The target was a HepT-like domain-containing protein from Cyanophyceae. Its site lay where two helical stretches met neighbouring loops and the C-terminal tail, and the binder was a 117-residue nanobody.

Target sequence: MKIVLDQIDSIPEIASSPALASYINDFYKGCERISEVVAVTLDESLPQGKNWHQLLLNQVANTGDDRPPLWSQSLFLELDQYRKFRHLVLHTYSVDLDAKRVQELAYNLEPVFLKIKEDIVIFNAWLADASFQE

Starting nanobody: DVQLVESGGGVVQPGGSLRLSCVASGYTISNARVGWYRQAPGKEREKVAHIKKSNSTKYADSAKGRFTISRDESKNTVYLQMNSLRPEDTAAYYCRAVDLLILEAYWGQGTLVTVSS

Structure prediction before any mutation:
Amino acid sequence: MKIVLDQIDSIPEIASSPALASYINDFYKGCERISEVVAVTLDESLPQGKNWHQLLLNQVANTGDDRPPLWSQSLFLELDQYRKFRHLVLHTYSVDLDAKRVQELAYNLEPVFLKIKEDIVIFNAWLADASFQE
Amino acid sequence: DVQLVESGGGVVQPGGSLRLSCVASGYTISNARVGWYRQAPGKEREKVAHIKKSNSTKYADSAKGRFTISRDESKNTVYLQMNSLRPEDTAAYYCRAVDLLILEAYWGQGTLVTVSS
Repeated sequence: MKIVLDQIDSIPEIASSPALASYINDFYKGCERISEVVAVTLDESLPQGKNWHQLLLNQVANTGDDRPPLWSQSLFLELDQYRKFRHLVLHTYSVDLDAKRVQELAYNLEPVFLKIKEDIVIFNAWLADASFQE
Repeated sequence: DVQLVESGGGVVQPGGSLRLSCVASGYTISNARVGWYRQAPGKEREKVAHIKKSNSTKYADSAKGRFTISRDESKNTVYLQMNSLRPEDTAAYYCRAVDLLILEAYWGQGTLVTVSS
């Protein structure tokens, strides 16, 4: 009932702040924390190395040994765009961020957030059923 | 306020036996998948065995045939019976409970097992 609701609070609500790039980064960071909890708690394995952010998203978007995907395939494709943007910001210092790209990602935050909530509801339903049967 | 407390560790001769206990407080242990893990000095922590809510069990190859995991719901306790102990079983032993309903894991503080002649 509460576990995923507690974790969804780590994802910032969509904001009209002038610091859109910062909100996009924080948005993805929240999703990544949820992915980490699933990987550690259920898979008992976190990816390592230079590409660990990409590997983590792939890991939780795929079926695990004893769990369904955390993120649906359609949501995975959206989240991967935010992961790539965050990676670019962190490694290029974002001095020449494409304002058009920033606006596109910001425009899609609300519908992507709604999709995240839907996928989390589905995953929570599975957790509850698995807890009952195990 | 959930706590897991391991006990039953100690020093034993090779070939001896020990029974480890993991007592839960603030939590009903039968609601969790519970595993025993161990960490020898200078080595990574490894899973030894686990028991699911259904009482289905699984063992690491190093433990099969020698160790038995079990649950006593009336005492809110999970056990690891260790027989035919070897020096390489020397480690700190930890229990871990995973509650799938809330997606949380709890760890005990550990109990030391030393197997030496």

All structures and effects were obtained by computation, not by experiment. Residues were numbered sequentially along each chain, not by an antibody scheme. Each candidate was compared with the parent, the best design up to that point.

On the target, one helical stretch presented Val37, Thr41 and Leu42, followed by Glu44 in a loop. The other ran through Leu127 to Ser131, and the tail ended at Glu134. In the starting nanobody, framework residues Tyr37 and Lys47 and CDR3 residue Arg96 engaged the target's Glu44. CDR3 leucines 100, 101 and 103 rested on the helices, while Arg33 of CDR1 and residues 52 to 54 of CDR2 met the tail.

Where H50K+K53P was made, the binder's predicted affinity climbed. In CDR2, His50 had held no lasting contact, whereas Lys50 formed a salt bridge with the target's Asp66. Pro53 gave up the hydrogen bonds and packing that Lys53 had made with the target's Ser131 and Glu134. Elsewhere, the binder's Arg33 hydrogen-bonded to the Asp66 backbone, Leu101 settled against Ser131, and Leu100 left Glu134. A hold on Asp66 may have been worth more than the hold on the tail, although neither swap was tested alone. Both were carried forward.

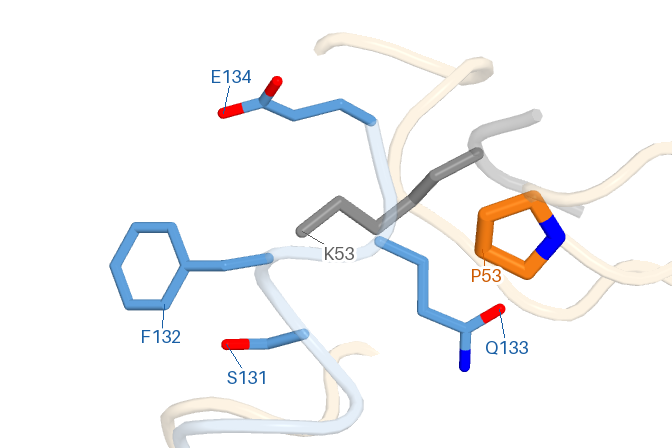
K53P beside target residues Ser131 to Glu134, with the old side chain in gray, the new one in orange and the target's residues in blue. Throughout, dashed lines are the polar contacts of just the one model drawn; the description keeps to bonds found in a majority of the models.

The L100V variant's modelled binding underperformed the parent's. The binder's Leu100 had lain against the target's Ala130 and Ser131, but the shorter valine met Leu127 instead, and the pose shifted. The binder's Arg33 gained packing on Trp126 and Lys50 on Asp66, while Arg33 lost its hydrogen bond and Leu101 came off Ser131. Leucine's shape probably helped seat CDR3 on this helix.

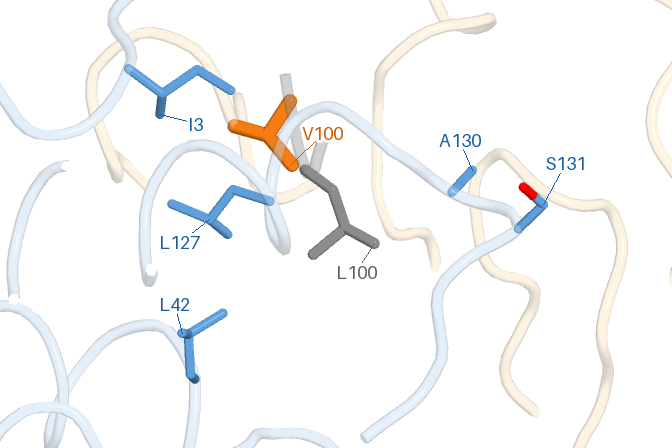
L100V with target residues including Leu127, Ala130 and Ser131.

The affinity of I102D+E104S was estimated to be far lower than the parent's, and no reliable pose emerged. In CDR3, Ile102 had only grazed the target's Ile3, and Glu104 its Thr41. Such faint contacts did not explain so large a loss, though a new charge among the loop's hydrophobic residues might have disturbed its shape.

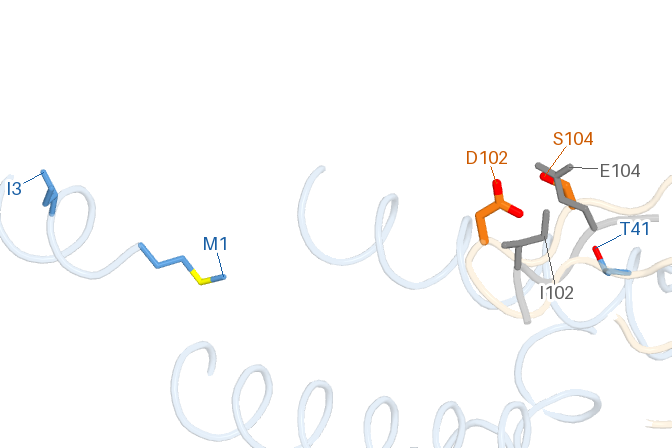
I102D+E104S near the target's Met1, Ile3 and Thr41.

Per the model, L100E+I102V probably lowered affinity sharply, and the complex could not be placed with confidence. Glutamate put a charge where the binder's Leu100 had covered the target's Ala130 and Ser131, and valine shortened a side chain that had just brushed Ile3. The cost of burying a carboxylate seemed the likelier cause, but the pair could not be separated.

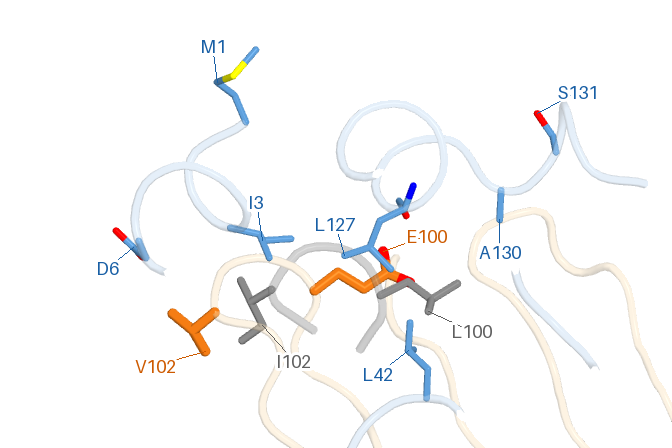
L100E+I102V with target residues including Ile3, Ala130 and Ser131.

With L100F, computed affinity slipped. The ring lay against the target's Leu42 instead of Ala130 and Ser131. The binder's Arg33 traded its hydrogen bond to Asp66 for one to the Leu42 backbone and a salt bridge with Glu44, and Leu101 again lost Ser131. Since a larger and a smaller hydrophobic residue had both fallen short, fit appeared to matter at position 100 beyond hydrophobicity alone.

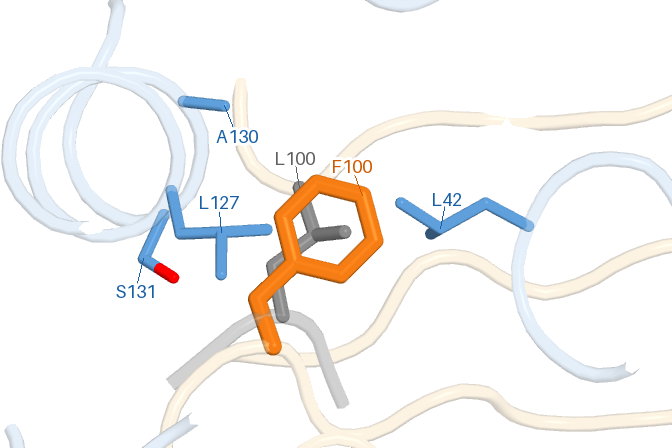
L100F among the target's Leu42, Leu127, Ala130 and Ser131.

R33K+L101I was predicted to bind less well than the parent. The binder's Lys33 formed a salt bridge with the target's Asp66 in place of arginine's hydrogen bond to its backbone. Ile101 kept no stable contact where leucine had touched Ser131, and Leu100 lost Ser131 too. New packing of the binder's Pro53 on Ser131 and Val98 on Thr41 apparently did not compensate, and neither did the salt bridge.

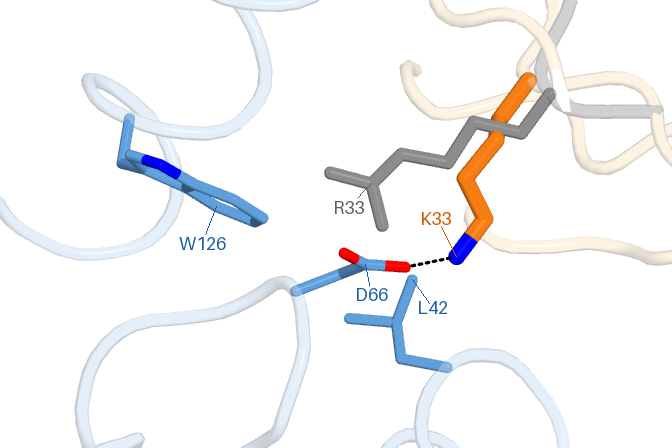
R33K near the target's Leu42, Asp66 and Trp126.

Estimated affinity for L101V+E104P fell far below the parent's, with no dependable pose. Valine shortened the CDR3 side chain that had rested on the target's Ser131, and proline replaced a glutamate at the fringe of Thr41. Proline restricts the backbone and removes its amide hydrogen, so it may have distorted the loop, but its share of the loss was unknown.

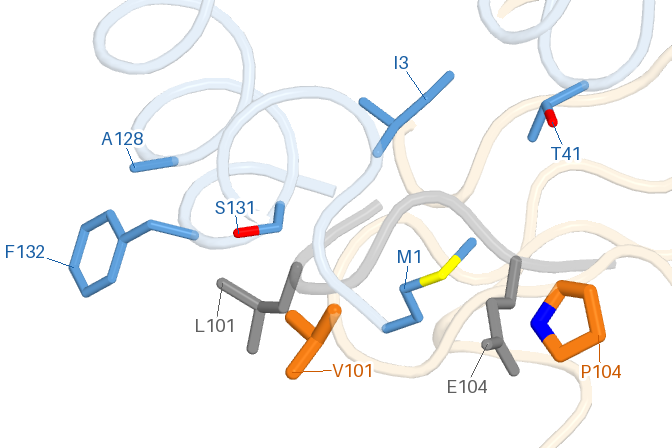
L101V+E104P with target residues including Thr41, Ala128 and Ser131.

According to the model, L101T probably weakened binding. The binder's Leu101 had sat against the target's Ser131, which the smaller, polar threonine scarcely reached. Threonine branches next to the backbone, as do isoleucine and valine, so this single swap suggested that leucine's more distant branch suited the position better.

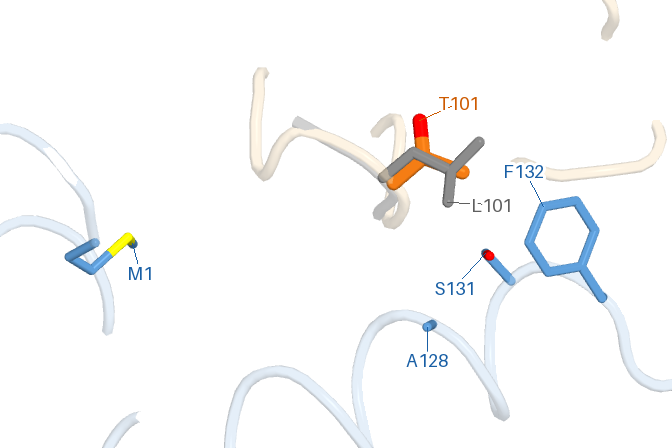
L101T beside the target's Met1, Ala128, Ser131 and Phe132.

When R33I+K58T was introduced, predicted affinity dropped. Isoleucine could not reproduce the hydrogen bond from the binder's Arg33 to the target's Asp66 backbone, and it only skimmed Leu42 and Asp66. CDR2 position 58 made no persistent contact before or after. The lost hydrogen bond was the visible explanation, though an indirect effect of Thr58 remained possible.

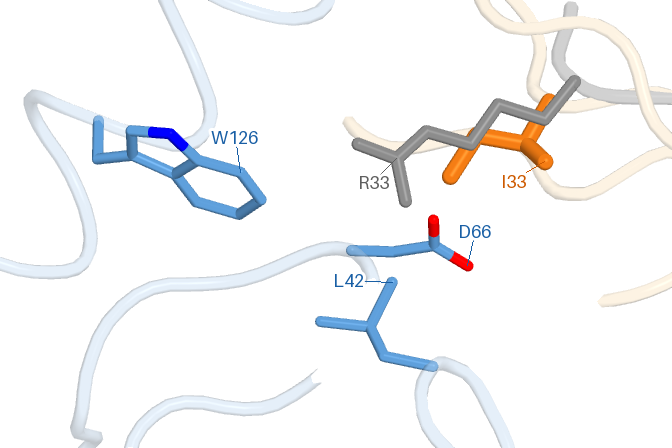
R33I near the target's Leu42, Asp66 and Trp126.

The D99R variant's modelled binding outperformed the parent's. Neither aspartate nor arginine at this CDR3 position held a steady contact with the target. The gains appeared elsewhere, as the binder's Asn31 packed against Phe132, Arg33 against Asp66 and Pro53 against Ser131. The effect was presumably indirect, through loop shape or a more positive charge near an acidic site. This candidate became the parent.

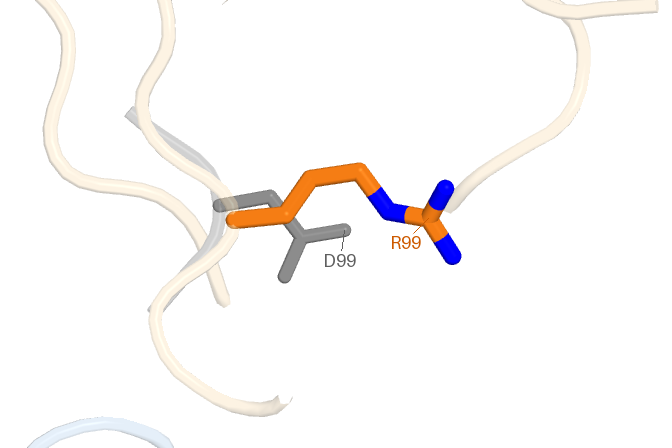
D99R, with no target residue close enough to be drawn.

The affinity of K52E+L103V was estimated to be higher than the parent's. In CDR3, Val103 kept leucine's contacts with the target's Val37, Thr41 and Leu42, and exchanged Val38 for Leu127, so it touched both helices. In CDR2, Lys52 had by then formed a salt bridge with the target's Asp66, and Glu52 replaced it with a like charge nearby, which would normally be unfavorable.

The binder's Pro53 also gained Ala130, and Leu101 gained a backbone hydrogen bond to Ser131. Packing was lost between Val98 and Thr41, and between leucines 100 and 101 and Ser131. A better seat for CDR3 may have outweighed the repulsion, but neither swap could be credited alone. Both were kept.

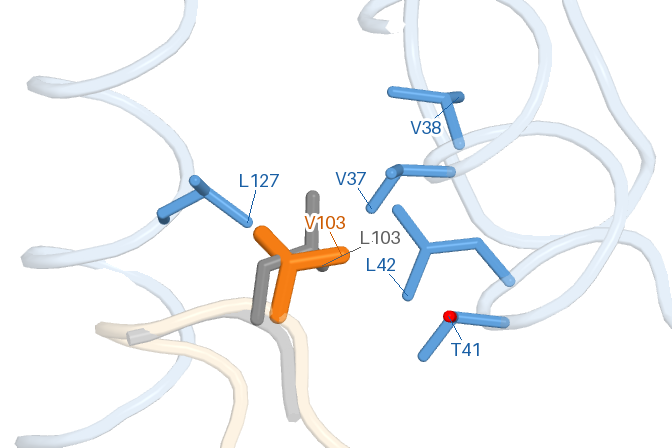
L103V among the target's Val37, Val38, Thr41, Leu42 and Leu127.

Per the model, E52F+V103A probably cut affinity steeply, leaving no credible pose. Phenylalanine removed the like charge near the target's Asp66 but added a bulky ring. Alanine lacked the methyl branches with which the binder's Val103 had contacted Val37, Thr41, Leu42 and Leu127. Underfilling that largely hydrophobic patch was a plausible cause, as was crowding by the ring.

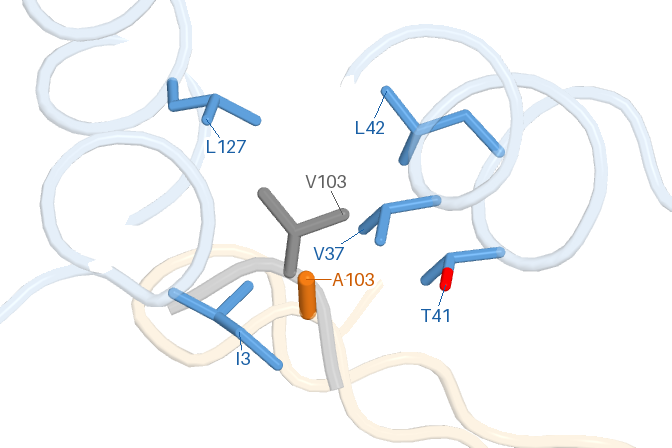
V103A with the target's Ile3, Val37, Thr41, Leu42 and Leu127.

Where N31F+S54D was made, expected affinity declined. In CDR1, Phe31 lay on the target's Glu134, whereas Asn31 had lain on Phe132. In CDR2, Asp54 lost serine's contact with Gln133. The binder's Tyr27 gained a hydrogen bond and packing with Glu134, and Arg99 a salt bridge, but Leu101 lost both Phe132 and its hydrogen bond to Ser131. Bonds to the terminal residue, which is likely to be mobile, seemed a poor exchange for those nearer the helix.

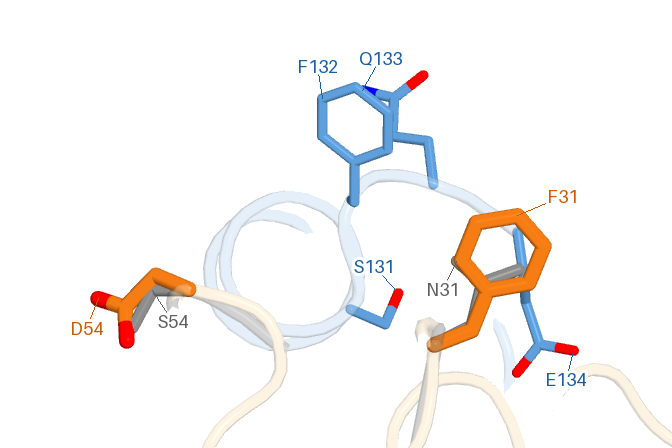
N31F+S54D beside target residues Ser131 to Glu134.

S54P+R96L was predicted to underperform the parent by a wide margin, and its pose was unresolved. The binder's Arg96 had formed a salt bridge with the target's Glu44, packed against it and hydrogen-bonded to the Thr41 backbone. A leucine side chain could supply neither polar bond. This probably removed an anchor, although proline at position 54, where serine had touched Gln133, might also have strained CDR2.

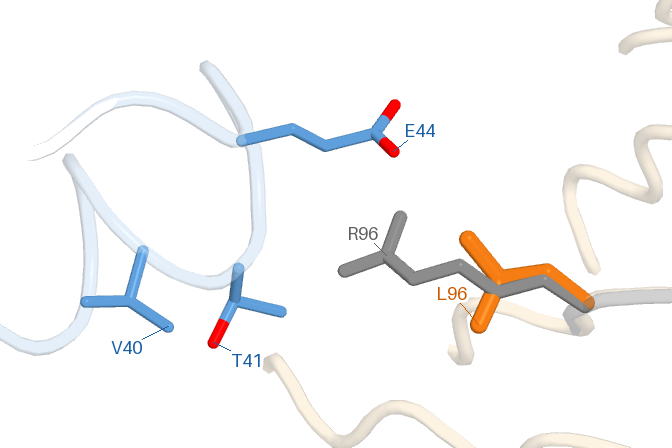
R96L laid onto the parent's pose, near the target's Val40, Thr41 and Glu44.

The L101Y variant's estimated affinity was lower than the parent's. Tyrosine kept leucine's contact with the target's Ala128, but touched Gln133 instead of Phe132 and lacked the backbone hydrogen bond to Ser131. The binder's Pro53 picked up Phe132, while Asn31 lost it and Ser54 lost Gln133. The larger ring appeared to rearrange how the tail lay against the loops.

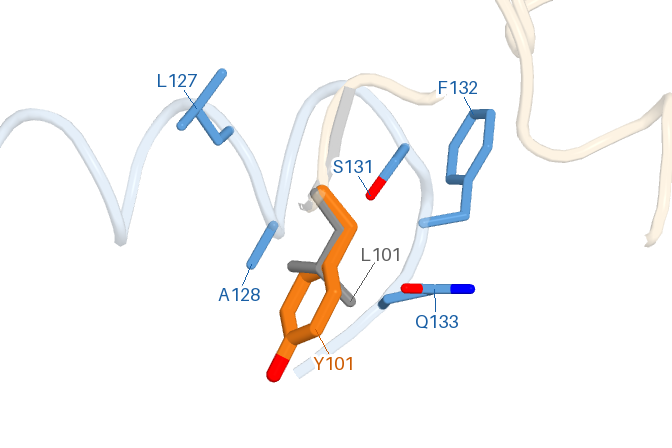
L101Y with the target's Leu127, Ala128, Ser131, Phe132 and Gln133.

In the model, R96E+L100G probably reduced affinity greatly, and no trustworthy pose was found. Glutamate placed a negative charge where the binder's Arg96 had paired with the target's Glu44 and bonded to Thr41. Glycine removed the side chain that had covered Ala130 and likely loosened CDR3. Either change could have been damaging.

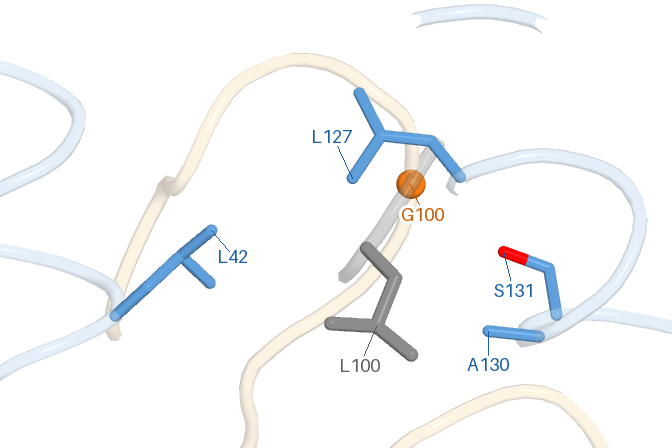
R96E+L100G's glycine swap laid onto the parent's pose, near the target's Leu42, Leu127, Ala130 and Ser131.

The best design overall carried H50K+K52E+K53P+D99R+L103V. It was predicted to bind far better than the starting nanobody, with a confidently modelled interface.

Final nanobody: DVQLVESGGGVVQPGGSLRLSCVASGYTISNARVGWYRQAPGKEREKVAKIEPSNSTKYADSAKGRFTISRDESKNTVYLQMNSLRPEDTAAYYCRAVRLLIVEAYWGQGTLVTVSS

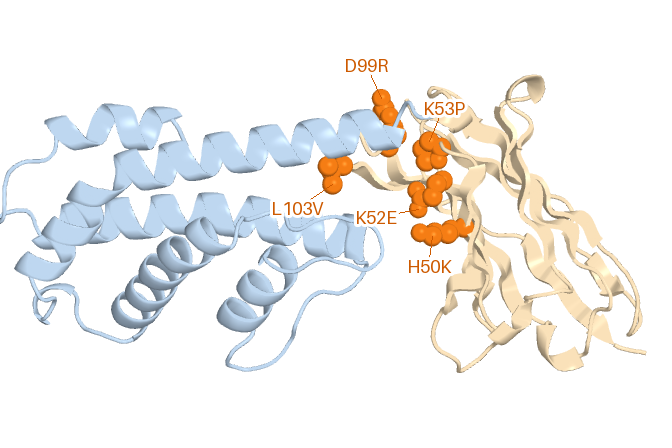
The whole final complex, with the target in pale blue, the binder in pale orange and the side chains that differ from the start as orange spheres.

Overall, the predictions favored a binder that met the target's two acidic loop residues with positive charges and hydrogen-bond donors. Binder residues Arg96, Lys47 and Tyr37 surrounded Glu44, although the latter two were never varied, while Lys50 and Arg33 held Asp66. Between the helices, the predictions favored medium-sized aliphatic side chains: Leu100 on the target's Ala130, Leu101 on Ala128 and Phe132, and Val103 across Val37, Thr41, Leu42 and Leu127. The binder's Asn31, Pro53 and Ser54 lined the end of the helix and the tail, and Arg99 helped without a steady contact of its own. Glu52 was tolerated near Asp66, but was never shown to help.

The predictions disfavored aromatic rings or shorter side chains at binder positions 100 and 101, and trading contacts near the helix for bonds to the target's Glu134. They also argued, from paired swaps only, against replacing Arg33 or Arg96, shrinking position 103 to alanine, and putting new acidic residues, glycine or proline into CDR3.